The target is a SnoaL-like domain-containing protein from Novosphingobium: MTTNKDRALEACRLLSERDLDTMFAAFAEDGTWTMPYLPDRFAFAGERDKTAMRELLDGFLGGFEHFEFHVEQAVADGDTVAILGKSYGIGPRSAIYRNTYHLFFTYRDGVLLKVRELFDPYQVEAYVAQVEAQAA

Here is the starting nanobody, numbered sequentially along its chain: DVQLQASGGGSVQAGGSLRLSCVASQNISNILLMGWYRQVPGSQRERVALIFVFYIKLAGSVEGRFTISRDNAKNSIYLQMNNLKPEDSAVYYCRALGKDSYWGQGTQVTVSS

Modelled complex:
Amino acid sequence: MTTNKDRALEACRLLSERDLDTMFAAFAEDGTWTMPYLPDRFAFAGERDKTAMRELLDGFLGGFEHFEFHVEQAVADGDTVAILGKSYGIGPRSAIYRNTYHLFFTYRDGVLLKVRELFDPYQVEAYVAQVEAQAA
Amino acid sequence: DVQLQASGGGSVQAGGSLRLSCVASQNISNILLMGWYRQVPGSQRERVALIFVFYIKLAGSVEGRFTISRDNAKNSIYLQMNNLKPEDSAVYYCRALGKDSYWGQGTQVTVSS
């Protein structure tokens, strides 16, 4: 029997492989993905529907020559799964992206309904600075 | 190769507004970093605004006055420039950074007192 913890771990594996078609097929049509930051401070802040979040991930992950996402710990309670994770990516001209993540997955009858994501915005800034500085 | 076409420059009085547009020849959904830079004669190009998928950074001197935005359906980025000052006078260039780096042609902005 597939548990919600099993489903969340599979979503993270698919993210690591950048198989977004398969990952998003398991996401509810009315599902949402939230990055709960101050919107006047961070352009990524807010709640996105399935289509908008797919576009964001396509753009962000598509720029990596290499990308990995690793689950460090997963804790499940009923319809929720909390993930502690890390990413490692190699972007243009050997720019390195590393980040740490707290992902909170909420399921409805075994279908992913909500994701709440926190990460380190300074690691995004550091990566952007590398991409800009290493450009000819 | 990605070709970038910048437009929207012109002359304006101090306190005025201009909107710059940059249209890419290819789908920009896969271009991680785009931005606006400016240059006065005798100086290096300086960063004005960056947009990186879900991340935006503005130069301190334009924060609160300028806004960068991105429209993937139109393969475009924009720079809305409000409350313009004479020191904003420069040639403005858009840039795309992905696997390679591409620059648009400049568009002149002139702000008179």

All the structures and binding effects that follow come from computation, not measurement.

## Mutant 1: Leu32Ala/Ser101Asp

All told, the Leu32Ala/Ser101Asp variant is predicted to bind more strongly than the start. In the binder's CDR1, Leu32 rests against target Gly63 and Pro92, whereas alanine only grazes Gly63. In CDR3, Asp101 stays near target Ala135 and now brushes Arg93. Charge attraction may help, but we can't separate the edits. This becomes the running best.

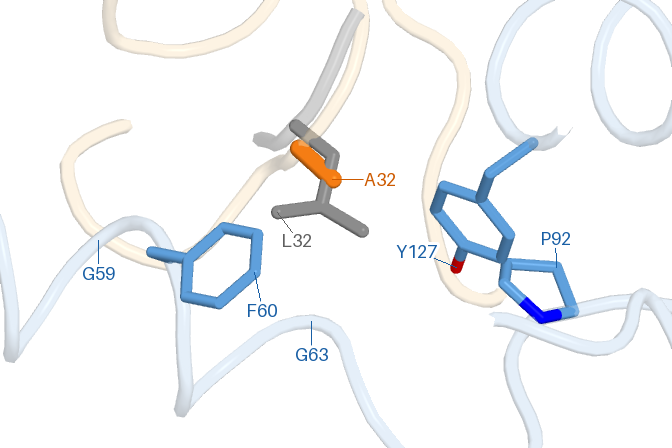
Leu32Ala is shown with the old side chain gray, the new one orange, and target residues including Gly63 and Pro92 blue. Dashes in these pictures mark polar contacts in a single prediction; the text counts only contacts that most of the models share.

## Mutant 2: Phe52Tyr/Gly98Asn

Phe52Tyr/Gly98Asn yields a binder expected to grip about as firmly as the running best. In CDR2, tyrosine keeps phenylalanine's contacts with target Phe60, Tyr127 and Val128, trades Val124 for Val131, and hydrogen-bonds to Tyr127. Binder Asn98 hardly engages. Gains and losses may cancel, and neither edit stays.

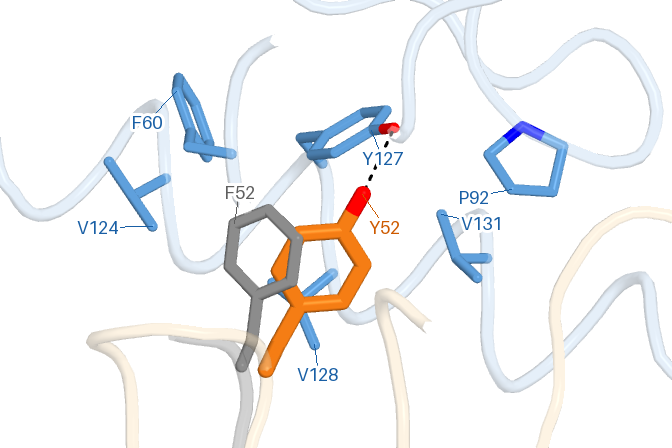
Phe52Tyr sits among target Phe60, Val124, Tyr127, Val128 and Val131.

## Mutant 3: Phe54Ala/Gly98Asn

The Phe54Ala/Gly98Asn substitution reduces predicted affinity. In CDR2, Phe54 nestles among target Phe44, Leu56, Phe60, Phe119 and Val124, with a backbone hydrogen bond to Phe44. Alanine keeps only the Phe44 packing, while binder Asn98 remains peripheral. The likely cost is hydrophobic contact lost with too little in return. We drop both edits.

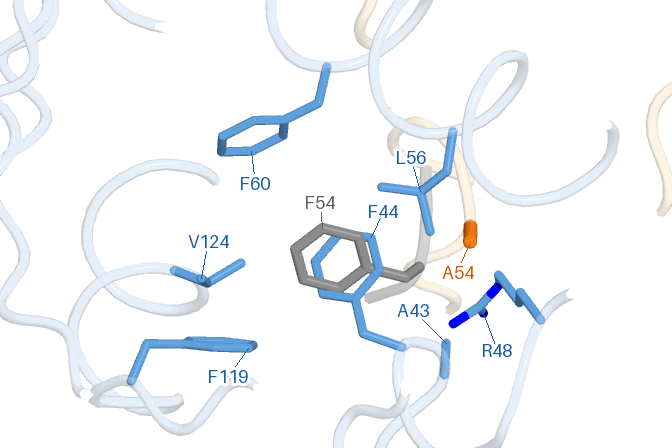
Phe54Ala faces target Phe44, Leu56, Phe60, Phe119 and Val124.

## Mutant 4: Leu33Tyr/Arg95Phe

The Leu33Tyr/Arg95Phe variant is expected to bind far more weakly than the running best. In CDR1, Leu33 fits against Val128, Val131 and Glu132 on a target helix. Tyrosine, perhaps too bulky, only skims that helix, and Phe95 loses arginine's light contacts from CDR3. The hydrogen bonds from binder Tyr37 and Phe54 also disappear. We keep neither edit.

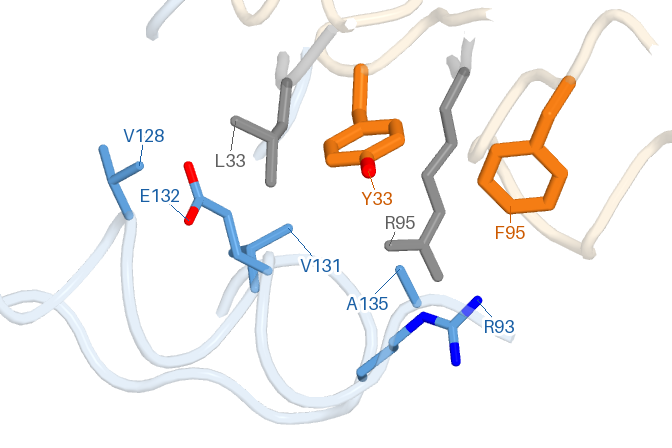
Leu33Tyr/Arg95Phe appears beside target Val128, Val131, Glu132 and Ala135.

## Mutant 5: Asn30Glu/Ile56Val

After Asn30Glu/Ile56Val, the modelled binder holds on about as tightly as the running best does. In CDR1, either residue at position 30 merely brushes the target around Gly63. In CDR2, valine meets target Ala43 as isoleucine does, suggesting the extra carbon is dispensable. The running best stands.

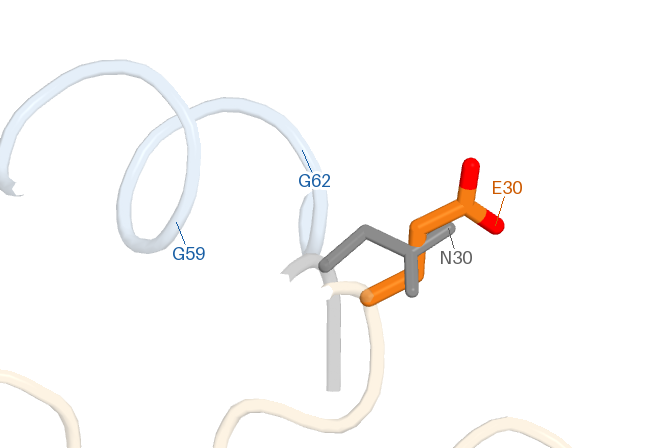
Asn30Glu lies near target Gly59 and Gly62.

## Mutant 6: Asn30Asp/Leu97Ile

Given Asn30Asp/Leu97Ile, computed binding stays level. Binder Asp30 gives up contacts that are faint anyway. In CDR3, Ile97 covers target Val131 and Ala135 just as leucine does, as we might expect of similar hydrophobic side chains. Neither edit carries forward.

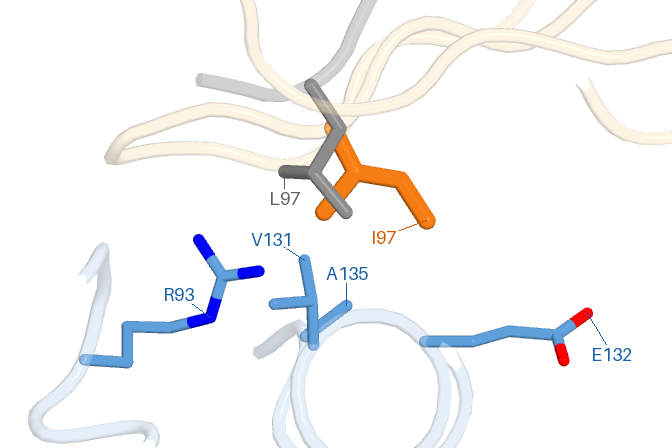
Leu97Ile is shown with target Arg93, Val131, Glu132 and Ala135.

## Mutant 7: Ser29Asn/Phe54Ala

All told, the Ser29Asn/Phe54Ala variant is predicted to bind far more strongly. In CDR1, Ser29 only grazes target Asp58 and Gly59. Asparagine settles against both, and its backbone hydrogen-bonds to that of target Gly63. Binder Ala54 again sheds most of the ring's contacts, and Lys57 loses its salt bridge to target Glu125. But binder Ala32, Val53 and Tyr55 gain packing against target Pro92, Gly59 and Phe44, respectively.

Remember that Phe54Ala fares worse with a different partner. That suggests Asn29 drives the gain, though we never see it alone. Both edits enter the running best.

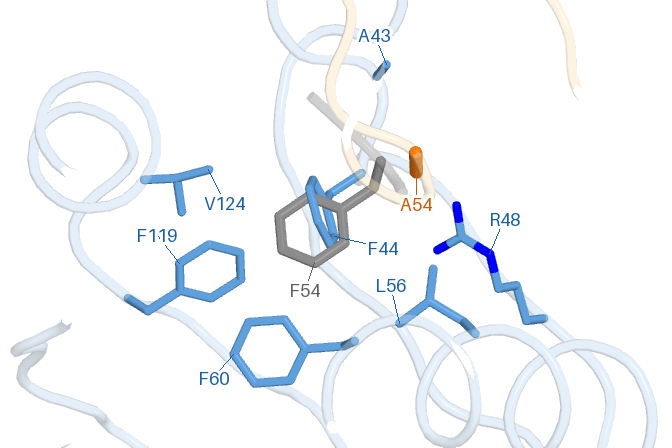
Phe54Ala is shown amid target Ala43, Phe44, Leu56 and Phe60.

## Mutant 8: Leu33Val/Leu50Ile

Leu33Val/Leu50Ile yields a binder expected to grip about as firmly as the running best. The shorter Val33 keeps target Val128 and Val131 but loses Glu132. In CDR2, Ile50 firms up a glancing contact with target Val128, possibly compensating. We keep both leucines.

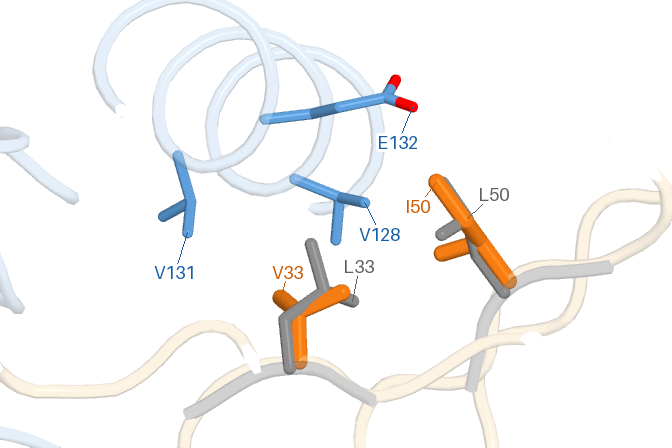
Leu33Val/Leu50Ile faces target Val128, Val131 and Glu132.

## Mutant 9: Ile31Phe/Leu97Ile

The Ile31Phe/Leu97Ile substitution enhances predicted affinity. In CDR1, Ile31 has no lasting contact, and phenylalanine just reaches target Gly63. Binder Ile97 keeps target Ala135 and exchanges Glu132 for Val131, a more natural partner for a hydrocarbon. Since Leu97Ile also appears in a neutral pair, Phe31 may matter, though its slight contact doesn't explain how. Both edits join the running best.

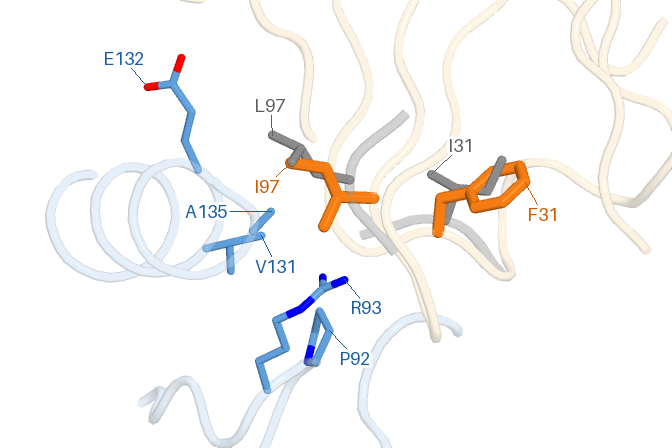
Ile31Phe/Leu97Ile appears with target Pro92, Val131, Glu132 and Ala135.

## Mutant 10: Phe31Leu/Gly98Phe

The Phe31Leu/Gly98Phe variant is predicted to show much weaker binding than the running best. Binder Leu31 gains packing against target Gly59 and Gly62, while Phe98, for all its bulk, only brushes target Pro92. Meanwhile, binder Asn29 loses its packing and its backbone hydrogen bond, so CDR1 may have shifted. We discard the pair.

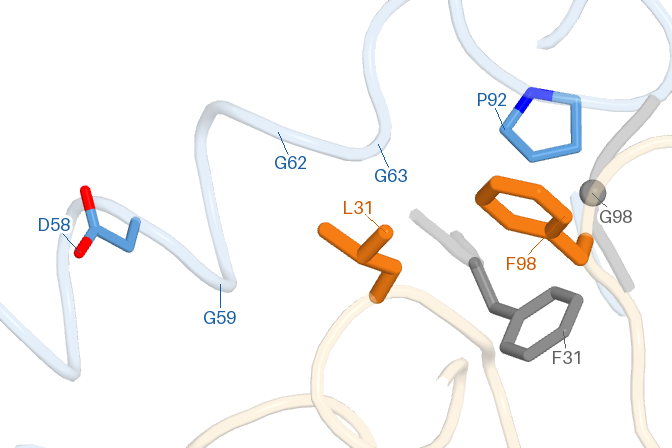
Phe31Leu/Gly98Phe is shown with target Asp58, Gly59, Gly62, Gly63 and Pro92.

## Mutant 11: Leu33Tyr/Asp101Tyr

After Leu33Tyr/Asp101Tyr, the modelled binder holds on far more loosely than the running best does. Tyr33 hydrogen-bonds to target Glu132 but abandons Val128 and Val131, and binder Asn29 loses its backbone bond. Tyr101 adds target Arg93 and Gln134 to aspartate's contact with Ala135, apparently too little to repay those losses. Neither edit stays.

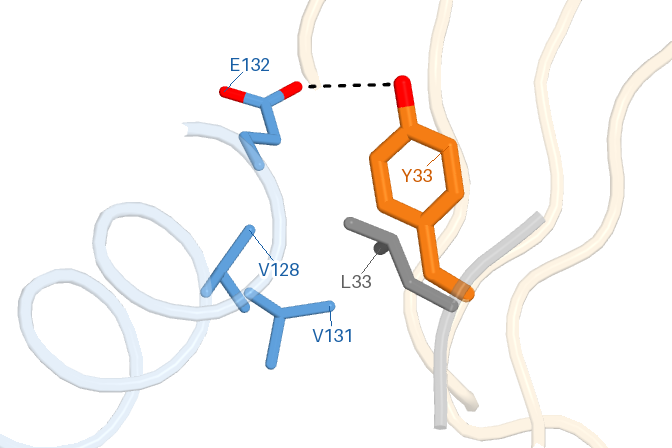
Leu33Tyr sits beside target Val128, Val131 and Glu132.

## Mutant 12: Asn29Val/Leu33Glu

Given Asn29Val/Leu33Glu, computed binding drops. Binder Val29 loses all of asparagine's contacts, although neighbouring Phe31 gains some. Glu33 still reaches target Val128 and Val131, but brings a negative charge close to Glu132, which probably repels it. Either edit could be responsible, and we keep neither.

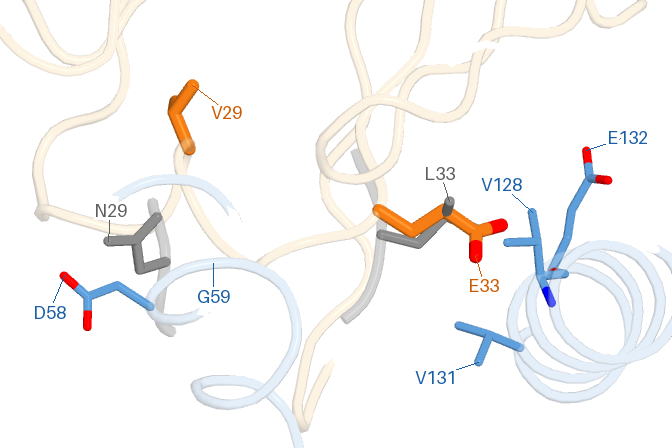
Asn29Val/Leu33Glu appears with target Asp58, Gly59, Val128, Val131 and Glu132.

## Mutant 13: Phe31Leu/Leu33Thr

All told, the Phe31Leu/Leu33Thr variant is predicted to bind far more weakly. Small, polar Thr33 retains only target Val131, and Leu31 finds no stable partner. As in the other Phe31Leu mutant, binder Asn29 loses its hold, hinting that Phe31 helps position the loop. The running best is unchanged.

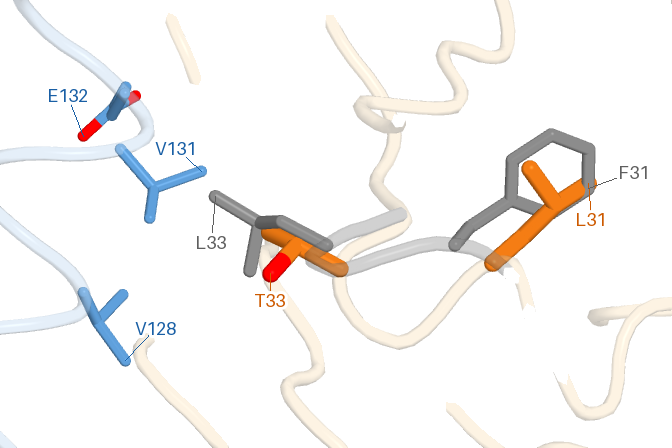
Phe31Leu/Leu33Thr is shown with target Val128, Val131 and Glu132.

## Mutant 14: Leu33Ile/Asp100Val

Leu33Ile/Asp100Val yields a binder expected to grip less firmly than the running best. Ile33 keeps both target valines but loses Glu132, much like Val33 in an earlier, neutral pair. In CDR3, Val100 gives up aspartate's faint contact with target Arg93, so lost charge attraction may contribute. We set both aside.

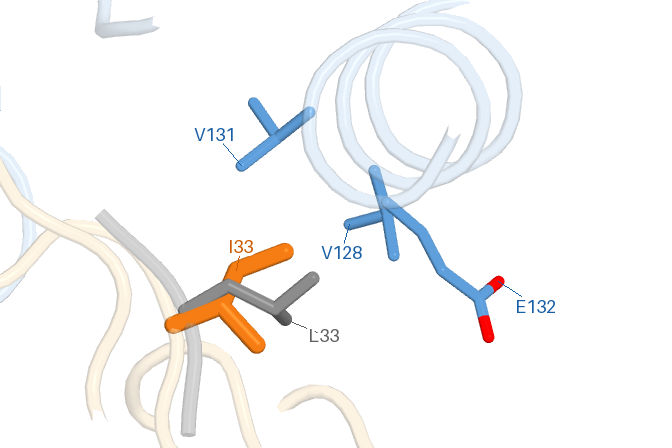
Leu33Ile faces target Val128, Val131 and Glu132.

## Mutant 15: Leu33Gln/Ile97Leu

The Leu33Gln/Ile97Leu substitution reduces predicted affinity. Gln33 hydrogen-bonds to the backbone of target Val128, but of leucine's packing it preserves only Val131. Binder Leu97 meets the same residues as isoleucine, so the polar edit at 33 is the likelier cause. Neither is carried forward.

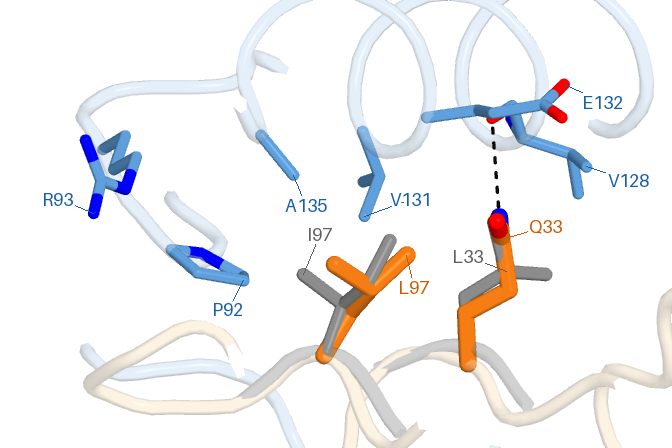
Leu33Gln/Ile97Leu lies alongside target Val128, Val131, Glu132 and Ala135.

## What this target wants

The overall best is mutant 9, carrying Ser29Asn/Ile31Phe/Leu32Ala/Phe54Ala/Leu97Ile/Ser101Asp. Its interface is modelled with confidence, and it is predicted to bind far more strongly than the start.

Here is its sequence: DVQLQASGGGSVQAGGSLRLSCVASQNINNFALMGWYRQVPGSQRERVALIFVAYIKLAGSVEGRFTISRDNAKNSIYLQMNNLKPEDSAVYYCRAIGKDDYWGQGTQVTVSS

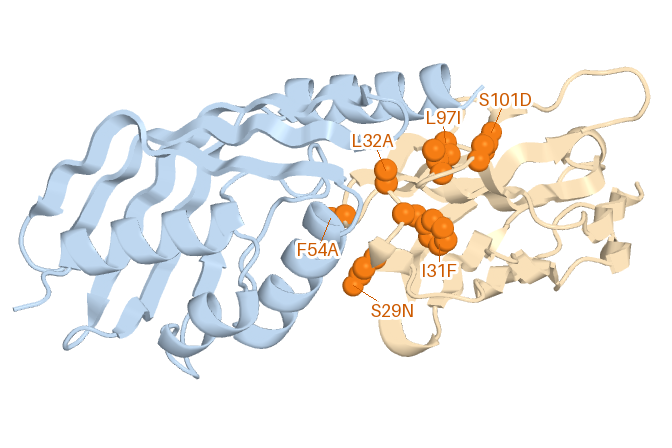
The final complex has the target pale blue, the binder pale orange, and the side chains that differ from the start as orange spheres.

So what do the predictions favor? First, hydrophobic cover for the target helix running through Val124, Val128, Val131 and Ala135. The binder supplies aliphatic Leu33 and Ile97 and aromatic Phe52 and Tyr55. Beside them, framework Tyr37 and Arg47 meet target Glu132 with a hydrogen bond and a salt bridge.

Second, they favor CDR1 seated against target Asp58, Gly59 and Gly63, with asparagine at binder position 29, apparently supported by phenylalanine at 31, and a small residue at 32. In that setting, alanine suffices at 54, while Val53 covers target Leu56 and Phe60.

Finally, although every edit comes paired, the predictions argue against bulky aromatic, polar or acidic residues at binder position 33, and against anything that dislodges Asn29. An extra hydrogen bond or peripheral contact seems a poor trade for either anchor.